The target is a fungal glutaredoxin, a member of a family of small proteins involved in thiol redox chemistry. Its site combines the start of the chain with nearby helices, loops and a short stretch of strand. The binder is an antibody Fv made of a VH and a VL chain.

Target sequence: MSEETKKAIHEAVTSAPVVLFMKGTPEAPACGFSRATIQILGQQGVDPAKFAAYNVLEDPDLRTGIKEYSDWPTIPQLYVSSEFVGGCDIIMSMAQSGELAEVLEKANALVPEEEEPAKGESAKEEPTKEEKA

Starting design: VH: EVQLVESGGGLVQPGGSLRLSCAASGFTISDARMHWVRQAPGKGLEWVASINSKFDKTSYADSVKGRFTISADTSKNTAYLQMNSLRAEDTAVYYCARSVIEDDAILLDYWGQGTLVTVSS VL: DIQMTQSPSSLSASVGDRVTITCRASQSIGNYLAWYQQKPGKAPKLLIYSASTLYSGVPSRFSGSRSGTDFTLTISSLQPEDFATYYCQQNYYSSPRGYTFGQGTKVEIK

Co-folded model of the target and the binder:
């Protein structure tokens, strides 16, 4: 592995709060595991401004190097706050348990609640109603 | 031929320190991940620490975090385990092992013969 | 952490017997499981990786299989050199969480 590849890996892993190494692109995933991971991130509400994706099919040195970097033998690979979180199966499990949302929120990577809808500054007497239960 | 040779084990009192060495031959340690795995007398295997010297990344089992430090000297092709604040439960044979990624799998394919660490007063 | 539970803890068998050892993971680990053989006073030796792939030089009487989170090592016809302790190991979470081994299964001569 060249020094250029090592530098590129470090720069990629630190390039955004949420970084995904995947096969294909977010718009055209090239495998089912990469597609599932992108779908999960979308469902979780990851802010596109806080997200970067790297297509390892276009860079064999990156593909091999990121596996060595994480000690994880497969793609996709998710990084949050520059720390390796897991591949597709781990991400699915974390999404189901709610742990993924916690990690993403701690990284400030989620799309903010749509404007403060429930908190409206207009006066209002409009009670919130939110709570059903 | 890949070989791993551990050294540095011995008898030490609780609270003491030891440094283990793992001399590698037949491969360059920066092309693999190096591990320490221990086995207490009559017990099973417990992973202790790993180092990826290519990226200077280390990881530790909770039972040793803060007390043990794994390192590597690539110019000597040798990995090390510095063990501080030793306890009786650290008594074990300490194995060095390497792992490589092949066929989308992680293989711990070569192990040394181990070095015994005894922590006793 | 991913716990690996082996059973039985020990077994007695005769040369020629079919031996089956099981290992259960506390969560899904895919096929990221390895089997090791260890003889007294010796280092472990890799037998099987990816749940069912024999490592180079391992005799074909060894085989591995997976059903969900249950993994099986089978020795089709036990030989004298197979009396040893066997360990499974997950390598699904290798960093930063580390590897986890089963507690071992000792195969003894009857």
């Amino acid at each position: 592995m060249s020094e250029e590849t090592k530098k590129a890996i470090h720069e990629a892993v630190t390039s955004a709060p949420v970084v995904l190494f995947m096969k294909g692109t977010p718009e055209a995933p090239a495998c089912g595991f990469s597609r599932a991971t992108i779908q999960i991130l979308g469902q979780q509400g990851v802010d596109p401004a806080k997200f970067a994706a790297y297509n390892v099919l276009e860079d064999p040195d990156l593909r091999t190097g990121i596996k060595e970097y994480s000690d994880w033998p497969t793609i996709p690979q998710l990084y949050v706050s520059s720390e390796f979180v897991g591949g597709c199966d781990i991400i699915m499990s974390m999404a189901q348990s709610g742990e993924l949302a916690e990690v993403l929120e701690k990284a400030n990577a989620l799309v903010p609640e749509e404007e403060e809808p429930a908190k409206g500054e207009s006066a209002k007497e409009e009670p919130t109603k939110e709570e059903k239960a | 031929e890949v070989q791993l040779v551990e050294s540095g084990g011995g008898l030490v009192q609780p609270g003491g320190s030891l440094r283990l060495s793992c001399a590698a031959s037949g491969f360059t340690i920066s092309d693999a991940r190096m591990h320490w795995v221990r086995q207490a007398p009559g017990k099973g295997l417990e992973w202790v620490a790993s180092i990826n010297s290519k990226f200077d990344k280390t990881s530790y089992a909770d039972s040793v975090k803060g007390r043990f430090t794994i390192s590597a000297d690539t110019s000597k092709n040798t990995a090390y385990l510095q063990m501080n604040s030793l306890r009786a439960e650290d008594t074990a044979v300490y194995y060095c092992a390497r792992s490589v990624i092949e066929d989308d799998a992680i293989l711990l394919d070569y192990w040394g013969q181990g070095t015994l660490v005894t922590v006793s007063s | 952490d991913i716990q690996m539970t082996q059973s039985p803890s020990s077994l007695s068998a005769s040369v020629g017997d079919r031996v089956t050892i099981t290992c259960r993971a506390s969560q899904s680990i895919g096929n990221y499981l390895a089997w090791y053989q260890q003889k007294p006073g010796k280092a472990p030796k890799l037998l099987i990786y990816s749940a069912s792939t024999l490592y180079s030089g391992v005799p074909s009487r060894f085989s591995g299989s997976r059903s969900g989170t249950d993994f099986t090592l089978t020795i089709s016809s036990l030989q004298p050199e197979d009396f040893a302790t066997y360990y499974c190991q997950q390598n699904y979470y290798s960093s930063p969480r580390g590897y986890t081994f089963g507690q071992g299964t000792k195969v003894e001569i009857k």

Numbering runs sequentially along each chain, with no antibody scheme. Binder residues carry VH or VL, and all others belong to the target. Every structure and binding effect here is computed, and none is measured. The starting design is the current lead until a mutant improves on it.

Were the binder to carry VL S94Y, how would it fare against the current lead? Prediction: likely far worse. In CDR-L3, the small serine lies against D71 and hydrogen-bonds to its backbone. The mutant has no reliable pose, perhaps because a ring is hard to fit with the loop arranged as it is here.

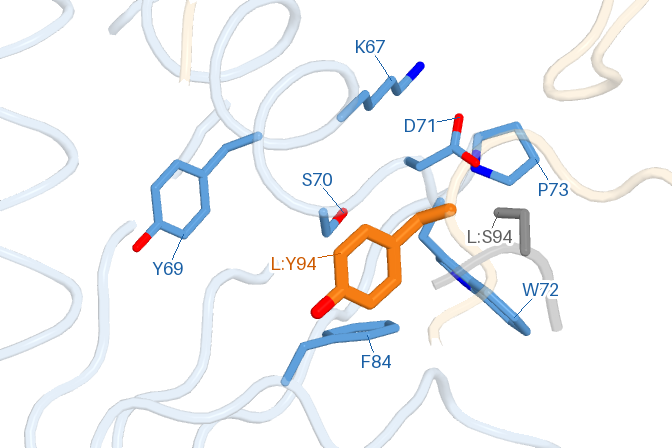
VL S94Y overlaid on the earlier pose near D71 and W72, with the old side chain gray, the new one orange and target residues blue. Each close-up shows one of several predicted models, with close polar atoms joined by dashes; the text counts only contacts that most of the models share.

If the binder carried VH K54R, VL S95Q and VL Y99I, would its modelled binding get stronger? Prediction: no, it would weaken sharply. VH K54, in CDR-H2, touches M1, forms a salt bridge with E68 and hydrogen-bonds to K6 through its backbone. VL S95 only grazes F84, as VL Y99 does D71. Arginine keeps the charge, yet no dependable pose emerges, and no single swap can be blamed.

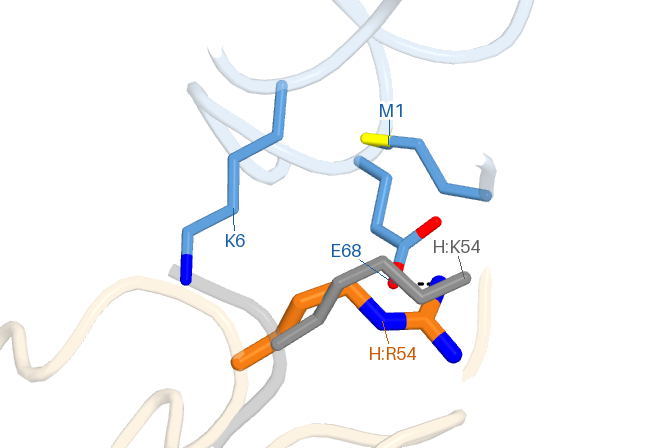
VH K54R with target M1, K6 and E68.

Is complex formation favoured or disfavoured by VH S99D? Prediction: strongly disfavoured. This CDR-H3 serine has no steady target contact and the mutant's placement is uncertain, so contacts do not explain the result. One possibility is repulsion between the new carboxylate and nearby D71.

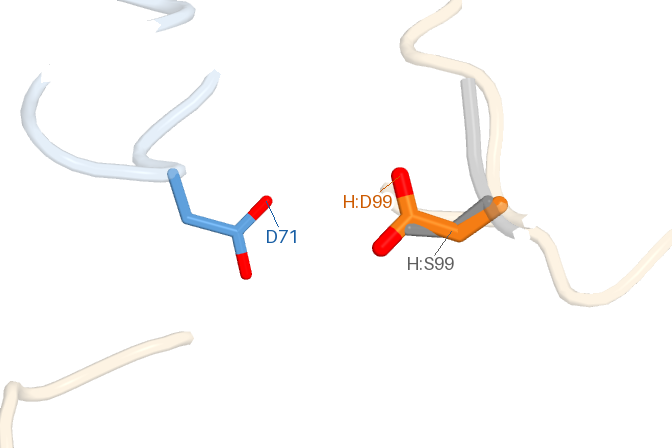
VH S99D overlaid on the earlier pose, with target D71.

Is the mutant with VH R33Q, VL Y92M and VL Y93W expected to bind more poorly than the current lead? Prediction: yes, much more poorly. VH R33, in CDR-H1, pairs with the charge of D71 and hydrogen-bonds to the E68 backbone. VL Y92 rests on W72, D89 and I90, and VL Y93 on I90. Glutamine cannot form that salt bridge, but both tyrosines change too, and no trustworthy pose separates the effects.

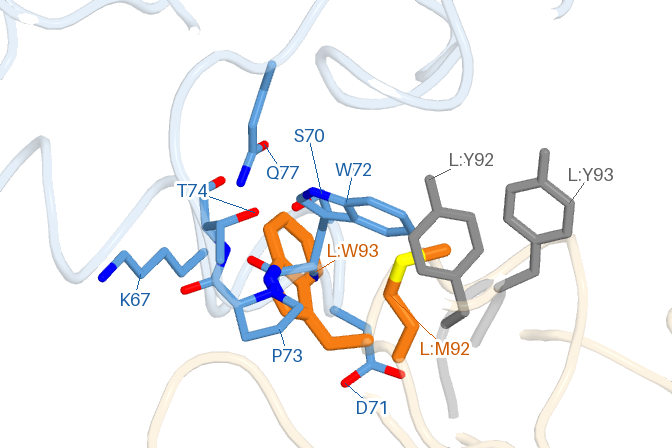
VL Y92M and VL Y93W overlaid on the earlier pose near D71, W72 and P73.

How would a binder with VH F55K, VL Y93S and VL S95D compare with the current lead? Prediction: likely far worse. VH F55 nestles among M1, K6, E68 and Y69, where lysine would trade a greasy ring for a charge beside K6. VL Y93 also gives up the ring that touches I90, and VL S95 turns acidic near F84. The model cannot place this mutant with confidence, and any of the swaps may contribute.

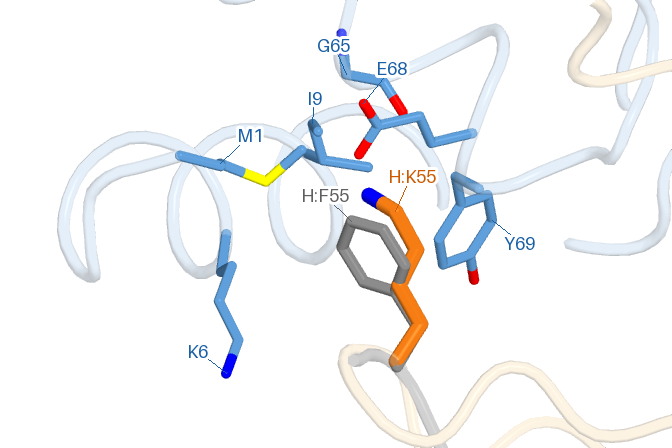
VH F55K overlaid on the earlier pose among M1, K6, E68 and Y69.

Would VH I101F strengthen modelled binding? Prediction: no, it would weaken it greatly. This CDR-H3 isoleucine fits against K67 and P73. Phenylalanine is also hydrophobic but leaves no convincing pose, suggesting that size and shape matter here.

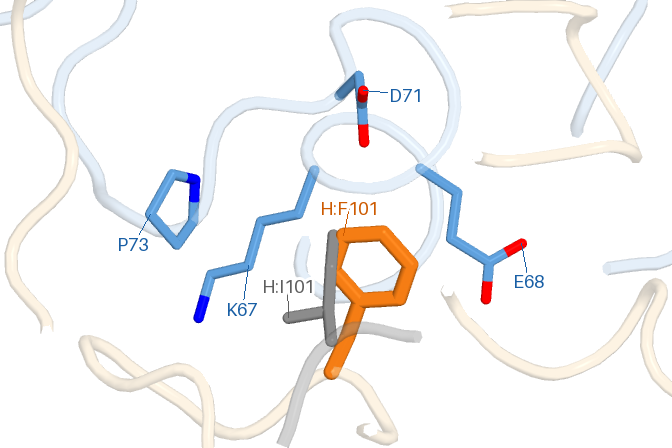
VH I101F with target K67, E68, D71 and P73.

Does VL Y99N favour or disfavour the complex? Prediction: it strongly disfavours it. The tyrosine only brushes D71, too little to explain why the mutant's pose is unresolved. Its ring may help support CDR-L3 in a way that asparagine cannot.

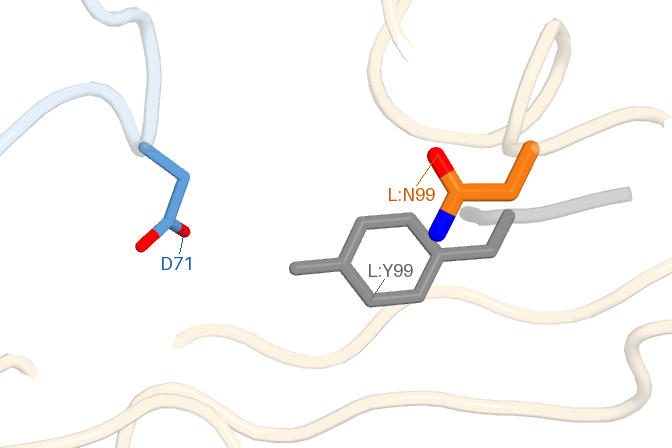
VL Y99N with target D71.

Is VL Y92H expected to be a poorer binder than the current lead? Prediction: yes, far poorer. This CDR-L3 tyrosine covers W72, D89 and I90 and hydrogen-bonds to the I90 backbone. The mutant finds no secure placement, plausibly because histidine is too short and polar to cover the same patch.

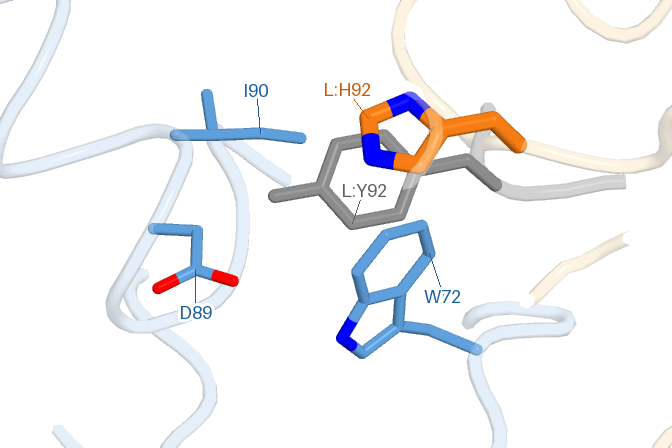
VL Y92H with target W72, D89 and I90.

Were the binder to carry VH F55S, VH S99A and VH I106V, how would it fare? Prediction: likely far worse than the current lead. All three side chains shrink: the ring beside M1 and Y69, the serine with no steady contact, and the isoleucine on P73. Lost packing is a reasonable guess, though the pose is unreliable and the swaps are not separated.

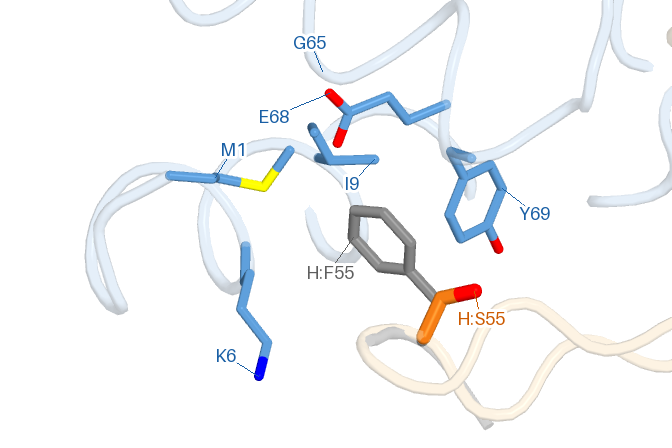
VH F55S overlaid on the earlier pose among M1, K6, E68 and Y69.

If the binder carried VH K54F, would its modelled binding get stronger? Prediction: yes, it would. Phenylalanine gives up the salt bridge with E68 but keeps the M1 contact and the backbone hydrogen bond to K6. It also lies against K6, while VH I101 now reaches E68. Packing on methionine and lysine's hydrocarbon stem seems worth more here than the charge pair. This mutant becomes the current lead.

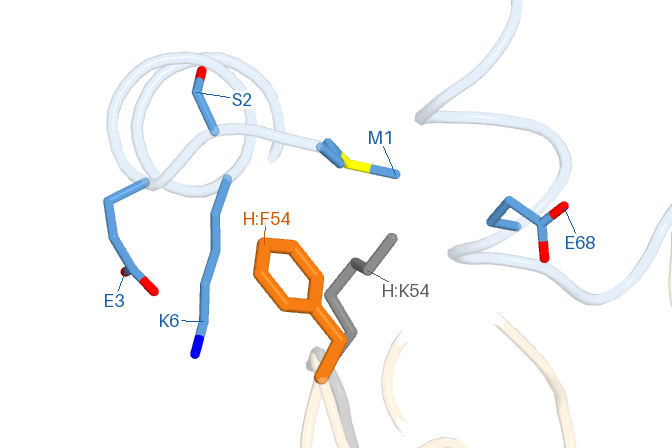
VH K54F with target M1, K6 and E68.

Is complex formation favoured or disfavoured by VH F54W, VH I101V and VL Y92D together? Prediction: strongly disfavoured. The ring on M1 and K6 grows, the side chain on K67, E68 and P73 shrinks, and an acid replaces the tyrosine beside acidic D89. Each could do harm, and without a credible pose the cause stays open.

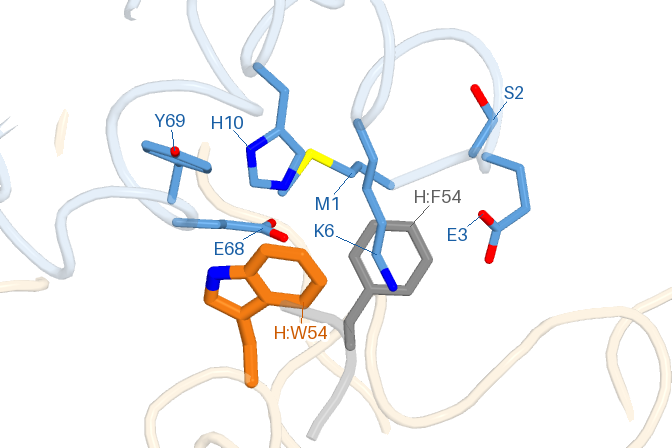
VH F54W with target M1, K6, E68 and Y69.

Is VL G98T expected to bind more poorly than the current lead? Prediction: no, it is a better binder. Neither residue touches the target steadily. VH R33 even loses its hydrogen bond to the E68 backbone, and VL Y32 its hold on T74, so contacts do not explain the gain. Threonine may restrain CDR-L3 where glycine leaves it flexible. The swap joins VH K54F in the current lead.

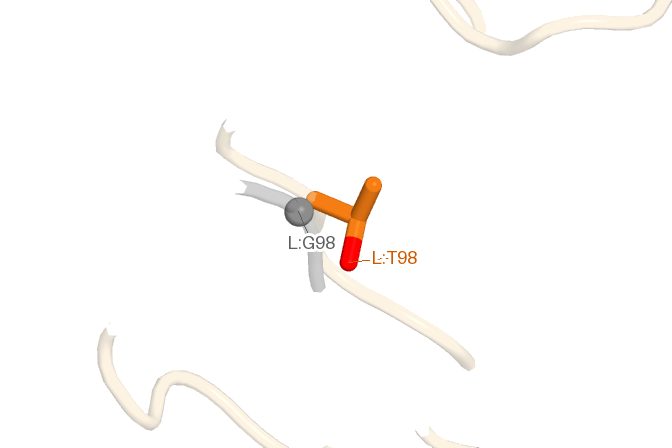
VL G98T, with no target residue close enough to be drawn.

How would a binder with VH F54I, VH F55I and VL Y99R fare against the current lead? Prediction: likely far worse. VH I54 keeps M1 and K6 and reaches E68 and Y69. However, VH I55 retains only Y69, where the ring also touches M1, K6, I9 and E68. VL R99 forms a salt bridge with D71, replacing the hydrogen bond that tyrosine makes in the current lead. New polar contacts apparently fail to offset the lost rings, though no swap is isolated.

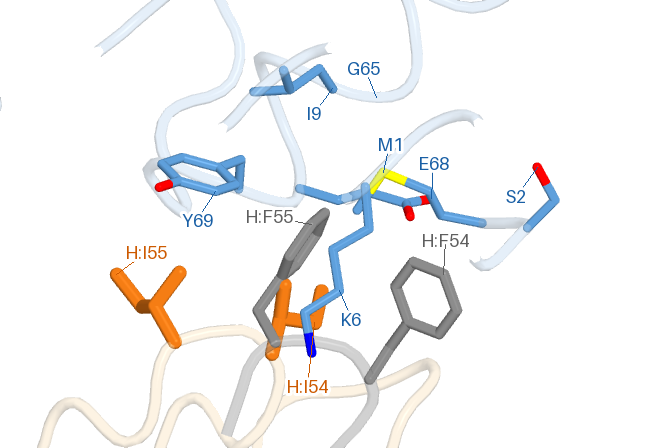
VH F54I and VH F55I with target M1, K6, I9, E68 and Y69.

Would VH N52S, VL S94Y and VL S95P together strengthen modelled binding? Prediction: yes, they would. VH S52 gives up asparagine's hydrogen bond to the E68 backbone, while VH R33 regains its own, and VL Y32 again bonds to T74. Neither VL serine has a steady contact in the current lead. Now VL Y94 rests on F84 and VL P95 grazes V85, as VL Y93 lets go of W72, F84 and I90.

VL S94Y fares badly alone in the starting design, so context evidently matters. The neighbouring proline or VL T98 may set the loop to accommodate the ring, but the credit belongs to the group. All three swaps pass into the current lead.

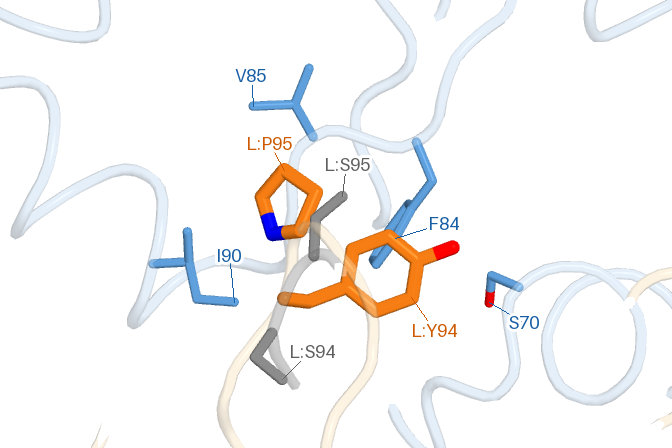
VL S94Y and VL S95P with target S70, F84, V85 and I90.

Is the complex favoured or disfavoured by VH F55P? Prediction: strongly disfavoured. Proline keeps only Y69, abandoning M1, K6, I9 and E68. VH F54 picks up I9 and Y69 but loses its backbone hydrogen bond to K6, while VH K57 leaves Y69 and VL Y94 leaves F84. Both the missing aromatic ring and proline's constraint on the backbone probably contribute.

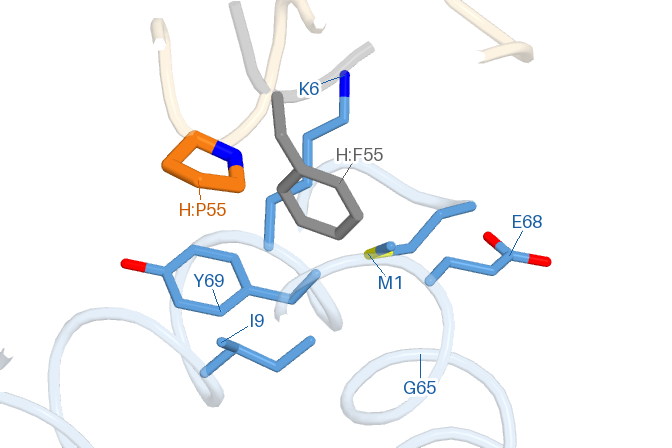
VH F55P with target M1, K6, I9, E68 and Y69.

The best design overall carries VH N52S and K54F with VL S94Y, S95P and G98T. It is predicted to bind far better than the starting design, with a confidently modelled interface.

Final design: VH: EVQLVESGGGLVQPGGSLRLSCAASGFTISDARMHWVRQAPGKGLEWVASISSFFDKTSYADSVKGRFTISADTSKNTAYLQMNSLRAEDTAVYYCARSVIEDDAILLDYWGQGTLVTVSS VL: DIQMTQSPSSLSASVGDRVTITCRASQSIGNYLAWYQQKPGKAPKLLIYSASTLYSGVPSRFSGSRSGTDFTLTISSLQPEDFATYYCQQNYYYPPRTYTFGQGTKVEIK

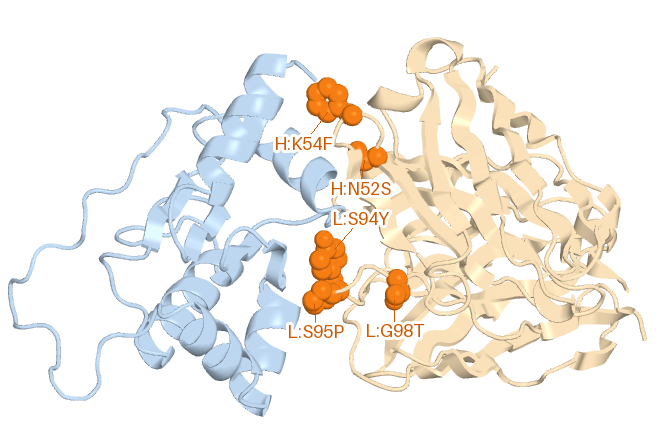
The final complex, with the target pale blue, the binder pale orange and side chains that differ from the start as orange spheres.

So what does this target want from a binder? The predictions favour phenylalanines at VH 54 and 55, covering the patch of M1, K6, I9, E68 and Y69. They favour isoleucine at VH 101 against K67 and P73, and tyrosine at VL 92 over W72, D89 and I90. In CDR-L3 they also favour threonine at VL 98 and tyrosine at VL 99, which hydrogen-bonds to D71. A tyrosine at VL 94 reaching F84 is favoured only in the company of the other retained swaps.

Charges complete the modelled interface, with VH R33 and VL R97 pairing with D71 and VH D104 with K67. VH I106 on P73, VH K57 on Y69 and VL Y32 along W72 to T74 add packing, though none of these six is tested alone. The predictions argue against losing the ring at VH 55, shortening the tyrosines at VL 92 or 99, enlarging VH 101 to phenylalanine or putting an acid at VH 99.